Engineer: The target is the YbaK/aminoacyl-tRNA synthetase-associated domain-containing protein from Fusobacterium.

Target sequence: MEEKFEVSELLSGRPDREISDKEKDCYDMLDELDIYYERVEFNIFPETLEDLCKSDEKLKMPGIKNLMFKTKNGSQFFLLVLARSEKLDIKEFRAKHGLSKIEMAKDADLEKVLNTHSGAVSITELMYDKDNKIKLYIDEKLLEQEYMRFHPNENLATLKIKMKDFKEKVIPYLKHEVNIL

Starting minibinder: MIRRYEEFSEEEKEFVDFFLNEAEKEGLSQEELDKVFSADEEQLDVGRSLVELEGWTAEEAIEFIR

Modelled complex:
Amino acid sequence: MEEKFEVSELLSGRPDREISDKEKDCYDMLDELDIYYERVEFNIFPETLEDLCKSDEKLKMPGIKNLMFKTKNGSQFFLLVLARSEKLDIKEFRAKHGLSKIEMAKDADLEKVLNTHSGAVSITELMYDKDNKIKLYIDEKLLEQEYMRFHPNENLATLKIKMKDFKEKVIPYLKHEVNIL
Amino acid sequence: MIRRYEEFSEEEKEFVDFFLNEAEKEGLSQEELDKVFSADEEQLDVGRSLVELEGWTAEEAIEFIR
């Protein structure tokens, strides 16, 4: 197989390829919720910012980043979703939400909290956080866009849906409140 | 509030050393180095994590944390 990262044209519906159980869970959710989606497929995992920019171009959407943080004592986890071009003011974030010092969660932390394999974190993986150990924070600017993007629980594709569907259908399904970053 | 290297704790020095090593590899500007030496432990740790865990360049990580 090719080692060079490539992104498909924009597609609709489920992939024809074999999909993992985690991918199936995401597509099943979208079907259950009657959500129209488009997607791009990757031949290999993206590794670089250049790789990610290729997907941005095909989706015609600005890039986002999903960063998992935790308090240093491990008492709370946070999934932060913001535009890839945006910066995080850590002190401001902590002050706004009354948080102690934070650090990025490591792969071992992610496996324990989400009870899943390692990989790029996706908002939809919150479906596996049944104890609500992770608080979801989204940049308000992203919520003002026409579309939302996310991996289907695996980082071999990126989905694109209407923001209205994300807010009104996906978020309630995930049973996690959106906190403004 | 640029600190001298000796003003950092041992834990902070680990993070600062990481960025100094990356500066040799990437050729970071003095402005970028000034940001490293003005950052606190939390900012340095997040910056290092972005490079190590997310594959960012040191330049990108330094510009992200403030």

Analyst: Every structure and binding outcome here is computed rather than measured.

Engineer: Is the E42D version a better binder than the starting design?

Analyst: No, it is predicted to be far poorer. Glu42, in the binder's third helix, forms salt bridges with target Lys91 and Arg94, hydrogen-bonds to the Ile102 backbone, and rests against Ile90 and Lys101. Aspartate keeps the charge but is one carbon shorter, and the variant has no reliable placement. Reach may matter here.

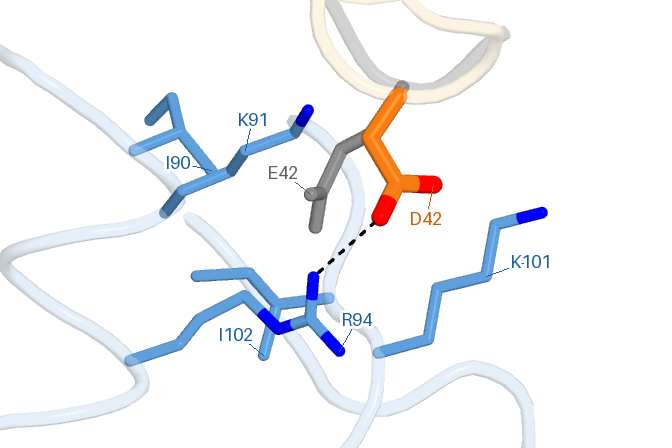
E42D is shown with the old side chain gray, the new one orange, and target Ile90, Lys91, Arg94, Lys101 and Ile102 blue. Throughout, dashed lines are the polar contacts of just the one model drawn; the text goes by what most predictions agree on, which may be fewer bonds.

Engineer: Would an F64Q variant lose grip on the target?

Analyst: Yes, its predicted grip loosens sharply. Phe64, in binder helix 4, nestles among target Lys65, Leu67, Leu82, Glu86, Lys87 and Leu88, with a backbone hydrogen bond to Leu88. With glutamine, no convincing complex emerges, perhaps because a polar amide cannot replace a ring among leucines.

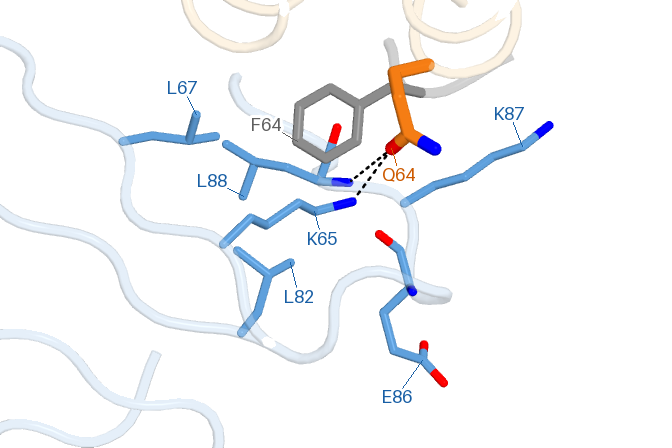
F64Q is shown with target Lys65, Leu67, Leu82, Glu86, Lys87 and Leu88.

Engineer: How does D45G compare with the starting design?

Analyst: It is expected to underperform badly. Binder Asp45, in helix 3, lies near the like-charged target Glu103. Removing that charge might seem helpful, yet the binding mode becomes uncertain. Glycine's flexibility may destabilize the helix.

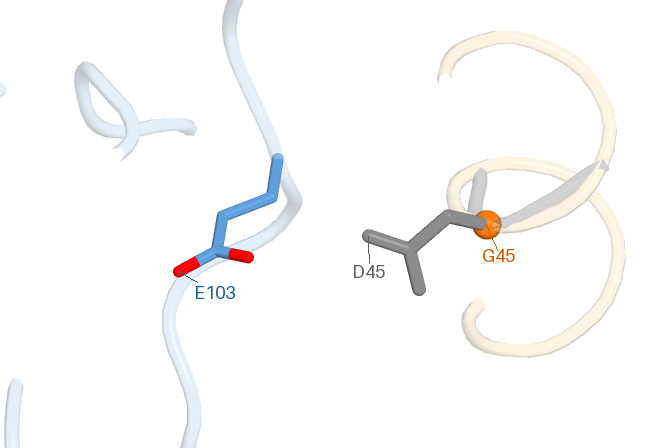
D45G is overlaid on the earlier design's pose beside target Glu103.

Engineer: Does E42P lose affinity?

Analyst: Yes, the predicted loss is large, and the variant cannot be placed with confidence. Proline cannot form glutamate's salt bridges to target Lys91 and Arg94, and it may also distort helix 3.

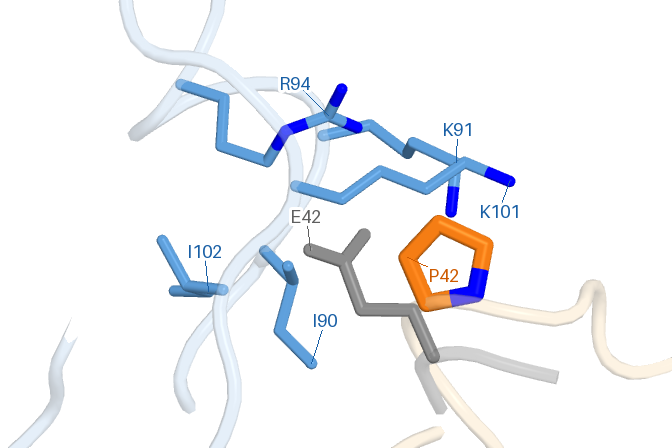
E42P is overlaid on the earlier pose with target Ile90, Lys91, Arg94, Lys101 and Ile102.

Engineer: After E32L, how well does the design bind?

Analyst: Better than before, by prediction, so it becomes the current lead. Binder position 32, in helix 2, makes no lasting target contact as either glutamate or leucine, so the contacts don't explain the gain.

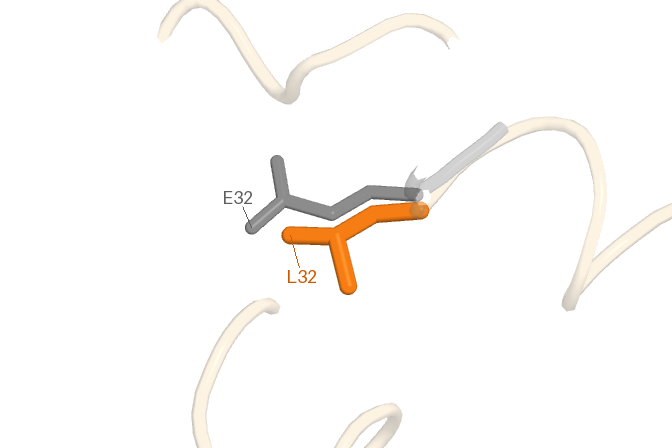
E32L is shown with no target residue close enough to draw.

Engineer: Is the E63D version a better binder than the current lead?

Analyst: No, they are predicted to be on par. At this helix 4 position, either acid forms a salt bridge with target Lys87, whose flexibility may accommodate the shorter partner. The binder keeps Glu63.

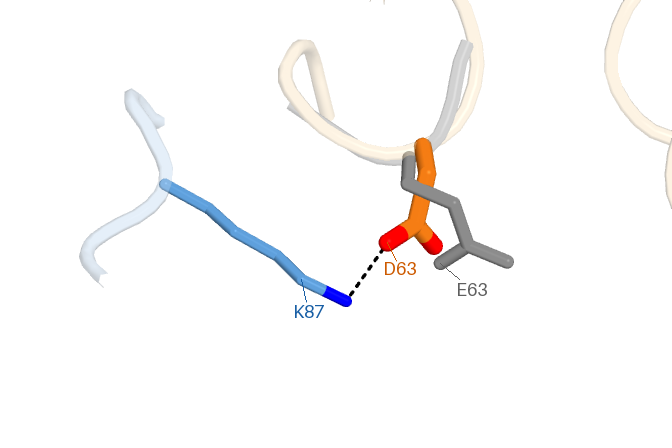
E63D is shown beside target Lys87.

Engineer: Would E42L cost the binder its grip?

Analyst: Yes, the modelled grip is much looser, with no dependable pose. Leucine could in principle lie against target Ile90, but it cannot pair with Lys91 and Arg94 or hydrogen-bond to the Ile102 backbone. Nonpolar contact alone seems insufficient.

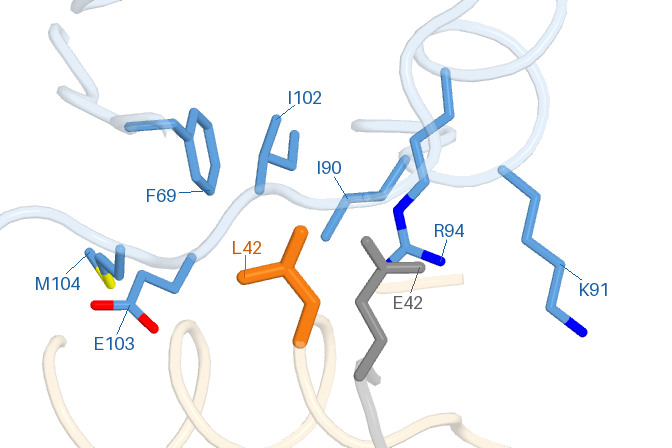
E42L is shown with target residues including Phe69, Ile90, Lys91, Arg94 and Ile102.

Engineer: Evaluate L50M against the current lead.

Analyst: It is predicted to fall far short. Binder Leu50, in helix 3, sits against target Leu67 and Met104. Methionine is also hydrophobic, yet leaves the complex uncertain, suggesting that this patch prefers leucine's branched, less flexible shape.

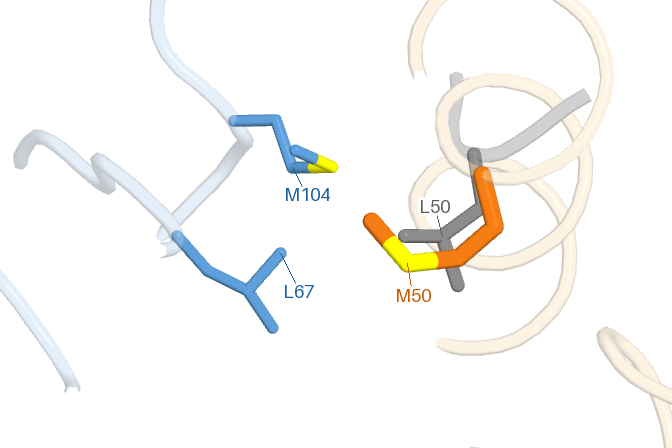
L50M is shown against target Leu67 and Met104.

Engineer: Does the R66I variant lose affinity?

Analyst: No, it gains predicted affinity, and R66I joins E32L in the current lead. Arg66, in the binder's terminal loop, shares a backbone hydrogen bond with target Leu88. Ile66 has no persistent contact, but binder Ile65 now settles against Leu88. That hydrophobic contact may account for the gain.

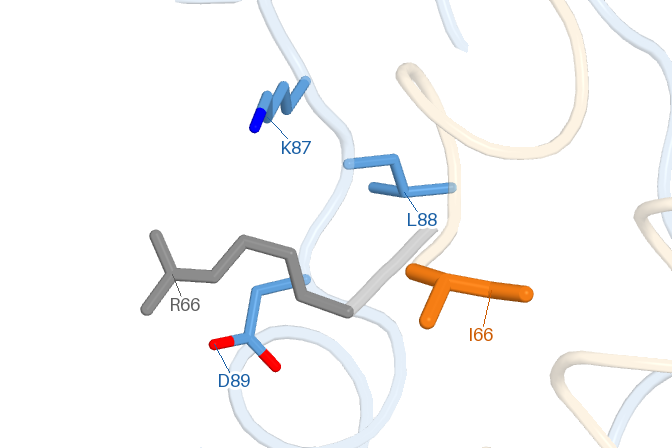
R66I is shown near target Lys87, Leu88 and Asp89.

Engineer: How well does it bind after E42A+I65V?

Analyst: Far less well, by prediction, and without a trustworthy pose. Alanine cannot make Glu42's polar links to target Arg94 and Ile102, while valine shortens a binder side chain that touches target Leu88 and Ile90. This step doesn't separate the edits, though the earlier Glu42 results make E42A a plausible cause.

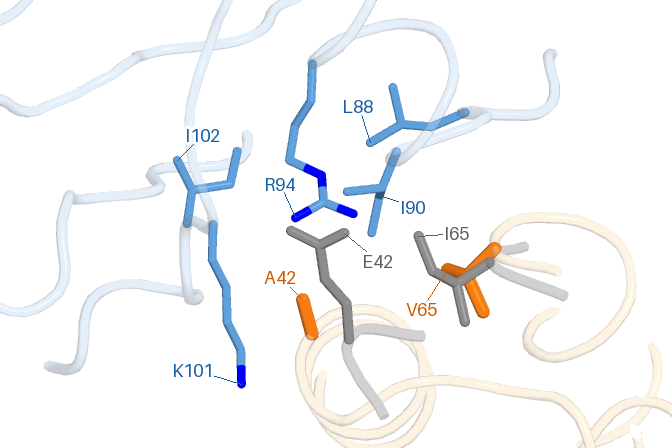
E42A+I65V is shown with target Leu88, Ile90, Arg94, Lys101 and Ile102.

Engineer: Does N21Q make a better binder?

Analyst: No, the predictions put it level with the current lead. Neither amide steadily engages the target from this spot in helix 1, and the binder keeps Asn21.

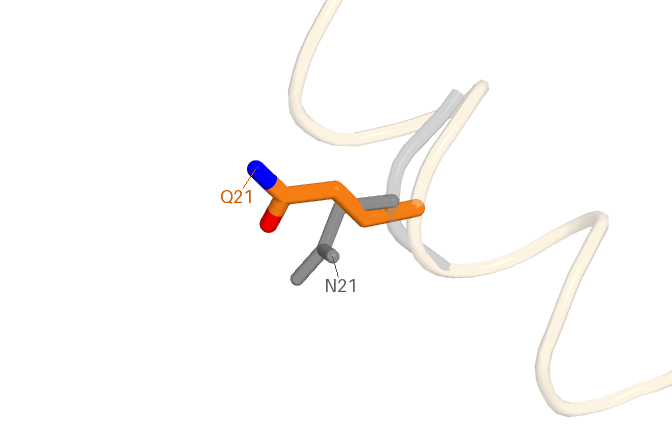
N21Q is shown with no target residue near enough to draw.

Engineer: Would E22Q+A39M loosen the grip?

Analyst: No, the predicted grip tightens, and both edits enter the current lead. Binder positions 22, in helix 1, and 39, in a loop, lack consistent target contacts before and after. Elsewhere, binder Ile65 leaves target Leu88 and Ile90, while binder Ile66 meets target Lys87 and Asp89 and makes a backbone hydrogen bond with Leu88. The effect may be indirect, and neither edit can be credited alone.

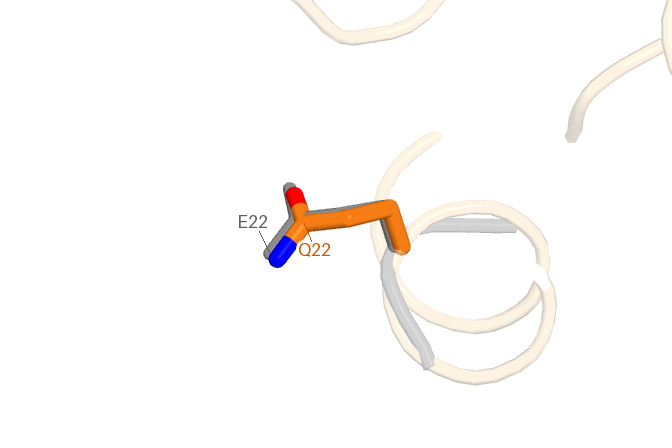
E22Q is shown with no target residue within drawing range.

Engineer: How does F64I+I66Q compare with the current lead?

Analyst: It is expected to underperform. Binder Ile64 still touches target Lys87 and Leu88 but loses the ring's contacts with Lys65, Leu67, Leu82 and Glu86. Binder Gln66 keeps Ile66's contacts, both positions keep their backbone bonds to target Leu88, and binder Glu63 adds a backbone hydrogen bond with target Lys87. Lost ring packing is the likelier cause, though it isn't isolated.

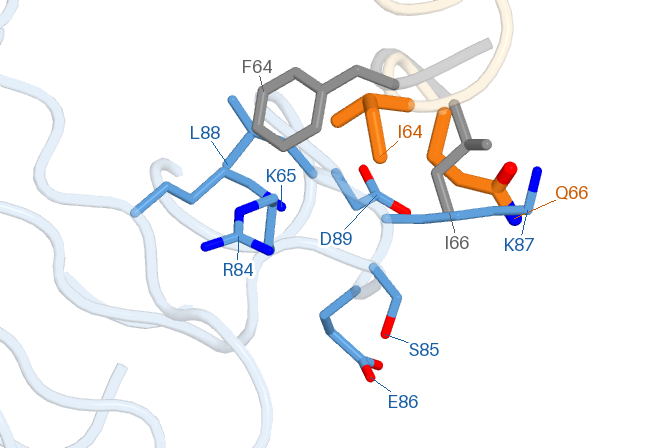
F64I+I66Q is shown with target residues including Lys65, Glu86, Lys87, Leu88 and Asp89.

Engineer: Is affinity lost with E42Y?

Analyst: Yes, computed affinity drops steeply, and no clear binding mode remains. Tyrosine is bulky and neutral, so it probably cannot stand in for glutamate between target Arg94 and the Ile102 backbone.

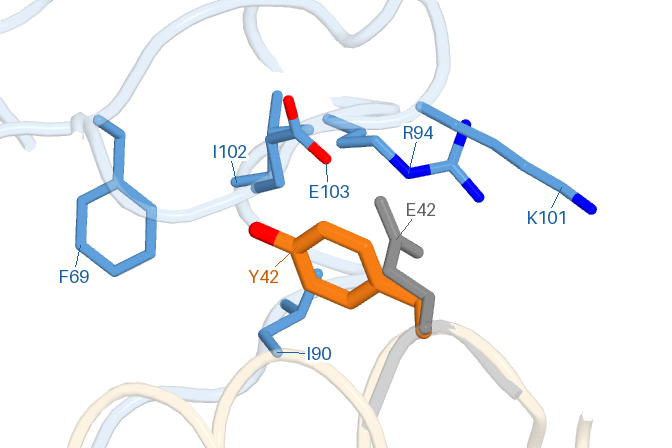
E42Y is overlaid on the earlier pose with target Phe69, Ile90, Arg94, Lys101, Ile102 and Glu103.

Engineer: With E42D made on the current lead, how well does it bind?

Analyst: Much less well, again by prediction, although this time there is a pose to inspect. Asp42 keeps the salt bridge to target Arg94, the Ile102 hydrogen bond and the Lys101 contact, but loses Ile90. Binder Asp40 and Glu41 gain salt bridges to target Arg94 and Lys101 respectively, and binder Gln43 meets target Ile90. Farther along, binder Leu53 loses target Lys106, and binder Glu54 loses target Leu67. The shorter acid may pull helix 3 out of position to reach its partners.

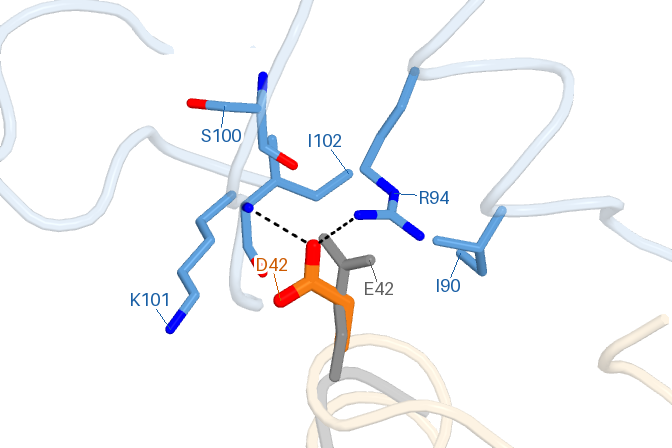
E42D is shown with target Ile90, Arg94, Ser100, Lys101 and Ile102.

Engineer: Is Q43F+F64W a better binder than the current lead?

Analyst: No, it is predicted to be far poorer, and its placement is uncertain. Binder Gln43, in helix 3, only grazes target Ile90, whereas binder Phe64 is surrounded by target residues including Leu67, Leu82 and Leu88. Either larger replacement could crowd the interface.

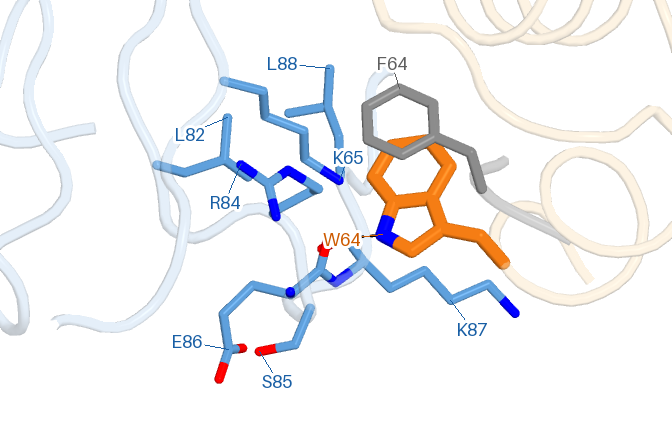
F64W is shown with target residues including Lys65, Leu82, Glu86, Lys87 and Leu88.

Engineer: Which design comes out best overall?

Analyst: The one carrying E22Q+E32L+A39M+R66I, which has a confidently modelled interface and is predicted to bind far better than the start.

Final sequence: MIRRYEEFSEEEKEFVDFFLNQAEKEGLSQELLDKVFSMDEEQLDVGRSLVELEGWTAEEAIEFII

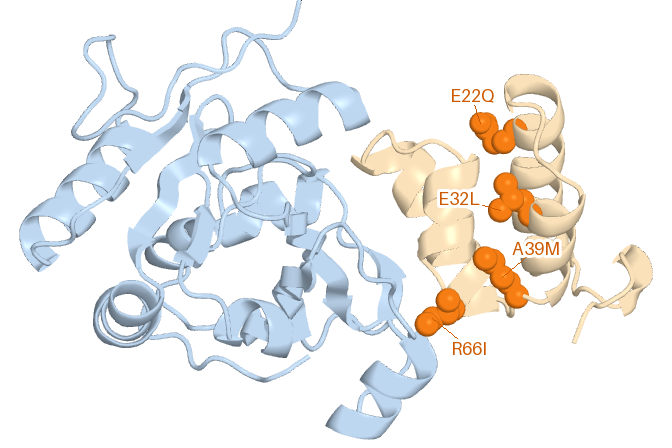
The final complex shows the target pale blue and the binder pale orange, with side chains changed from the start as orange spheres.

Engineer: What does this target want from a binder?

Analyst: The predictions favor an interface carried by helix 3 and Phe64. At binder position 42 they favor glutamate, apparently for both charge and length, reaching target Arg94 and the Ile102 backbone. At 50 they favor leucine against target Leu67 and Met104, and at 64 phenylalanine among target Leu67, Leu82 and Leu88. Binder Val46 also covers target Phe69, Ile90 and Met104, though no edit tests it. Binder position 63 accepts either acid, and 66 does better with isoleucine than arginine.

They argue against replacing binder Glu42, putting glycine at 45 or methionine at 50, and probably against shrinking or enlarging Phe64. The predicted gains come from the binder's tail and from positions outside the interface, with those anchors left intact.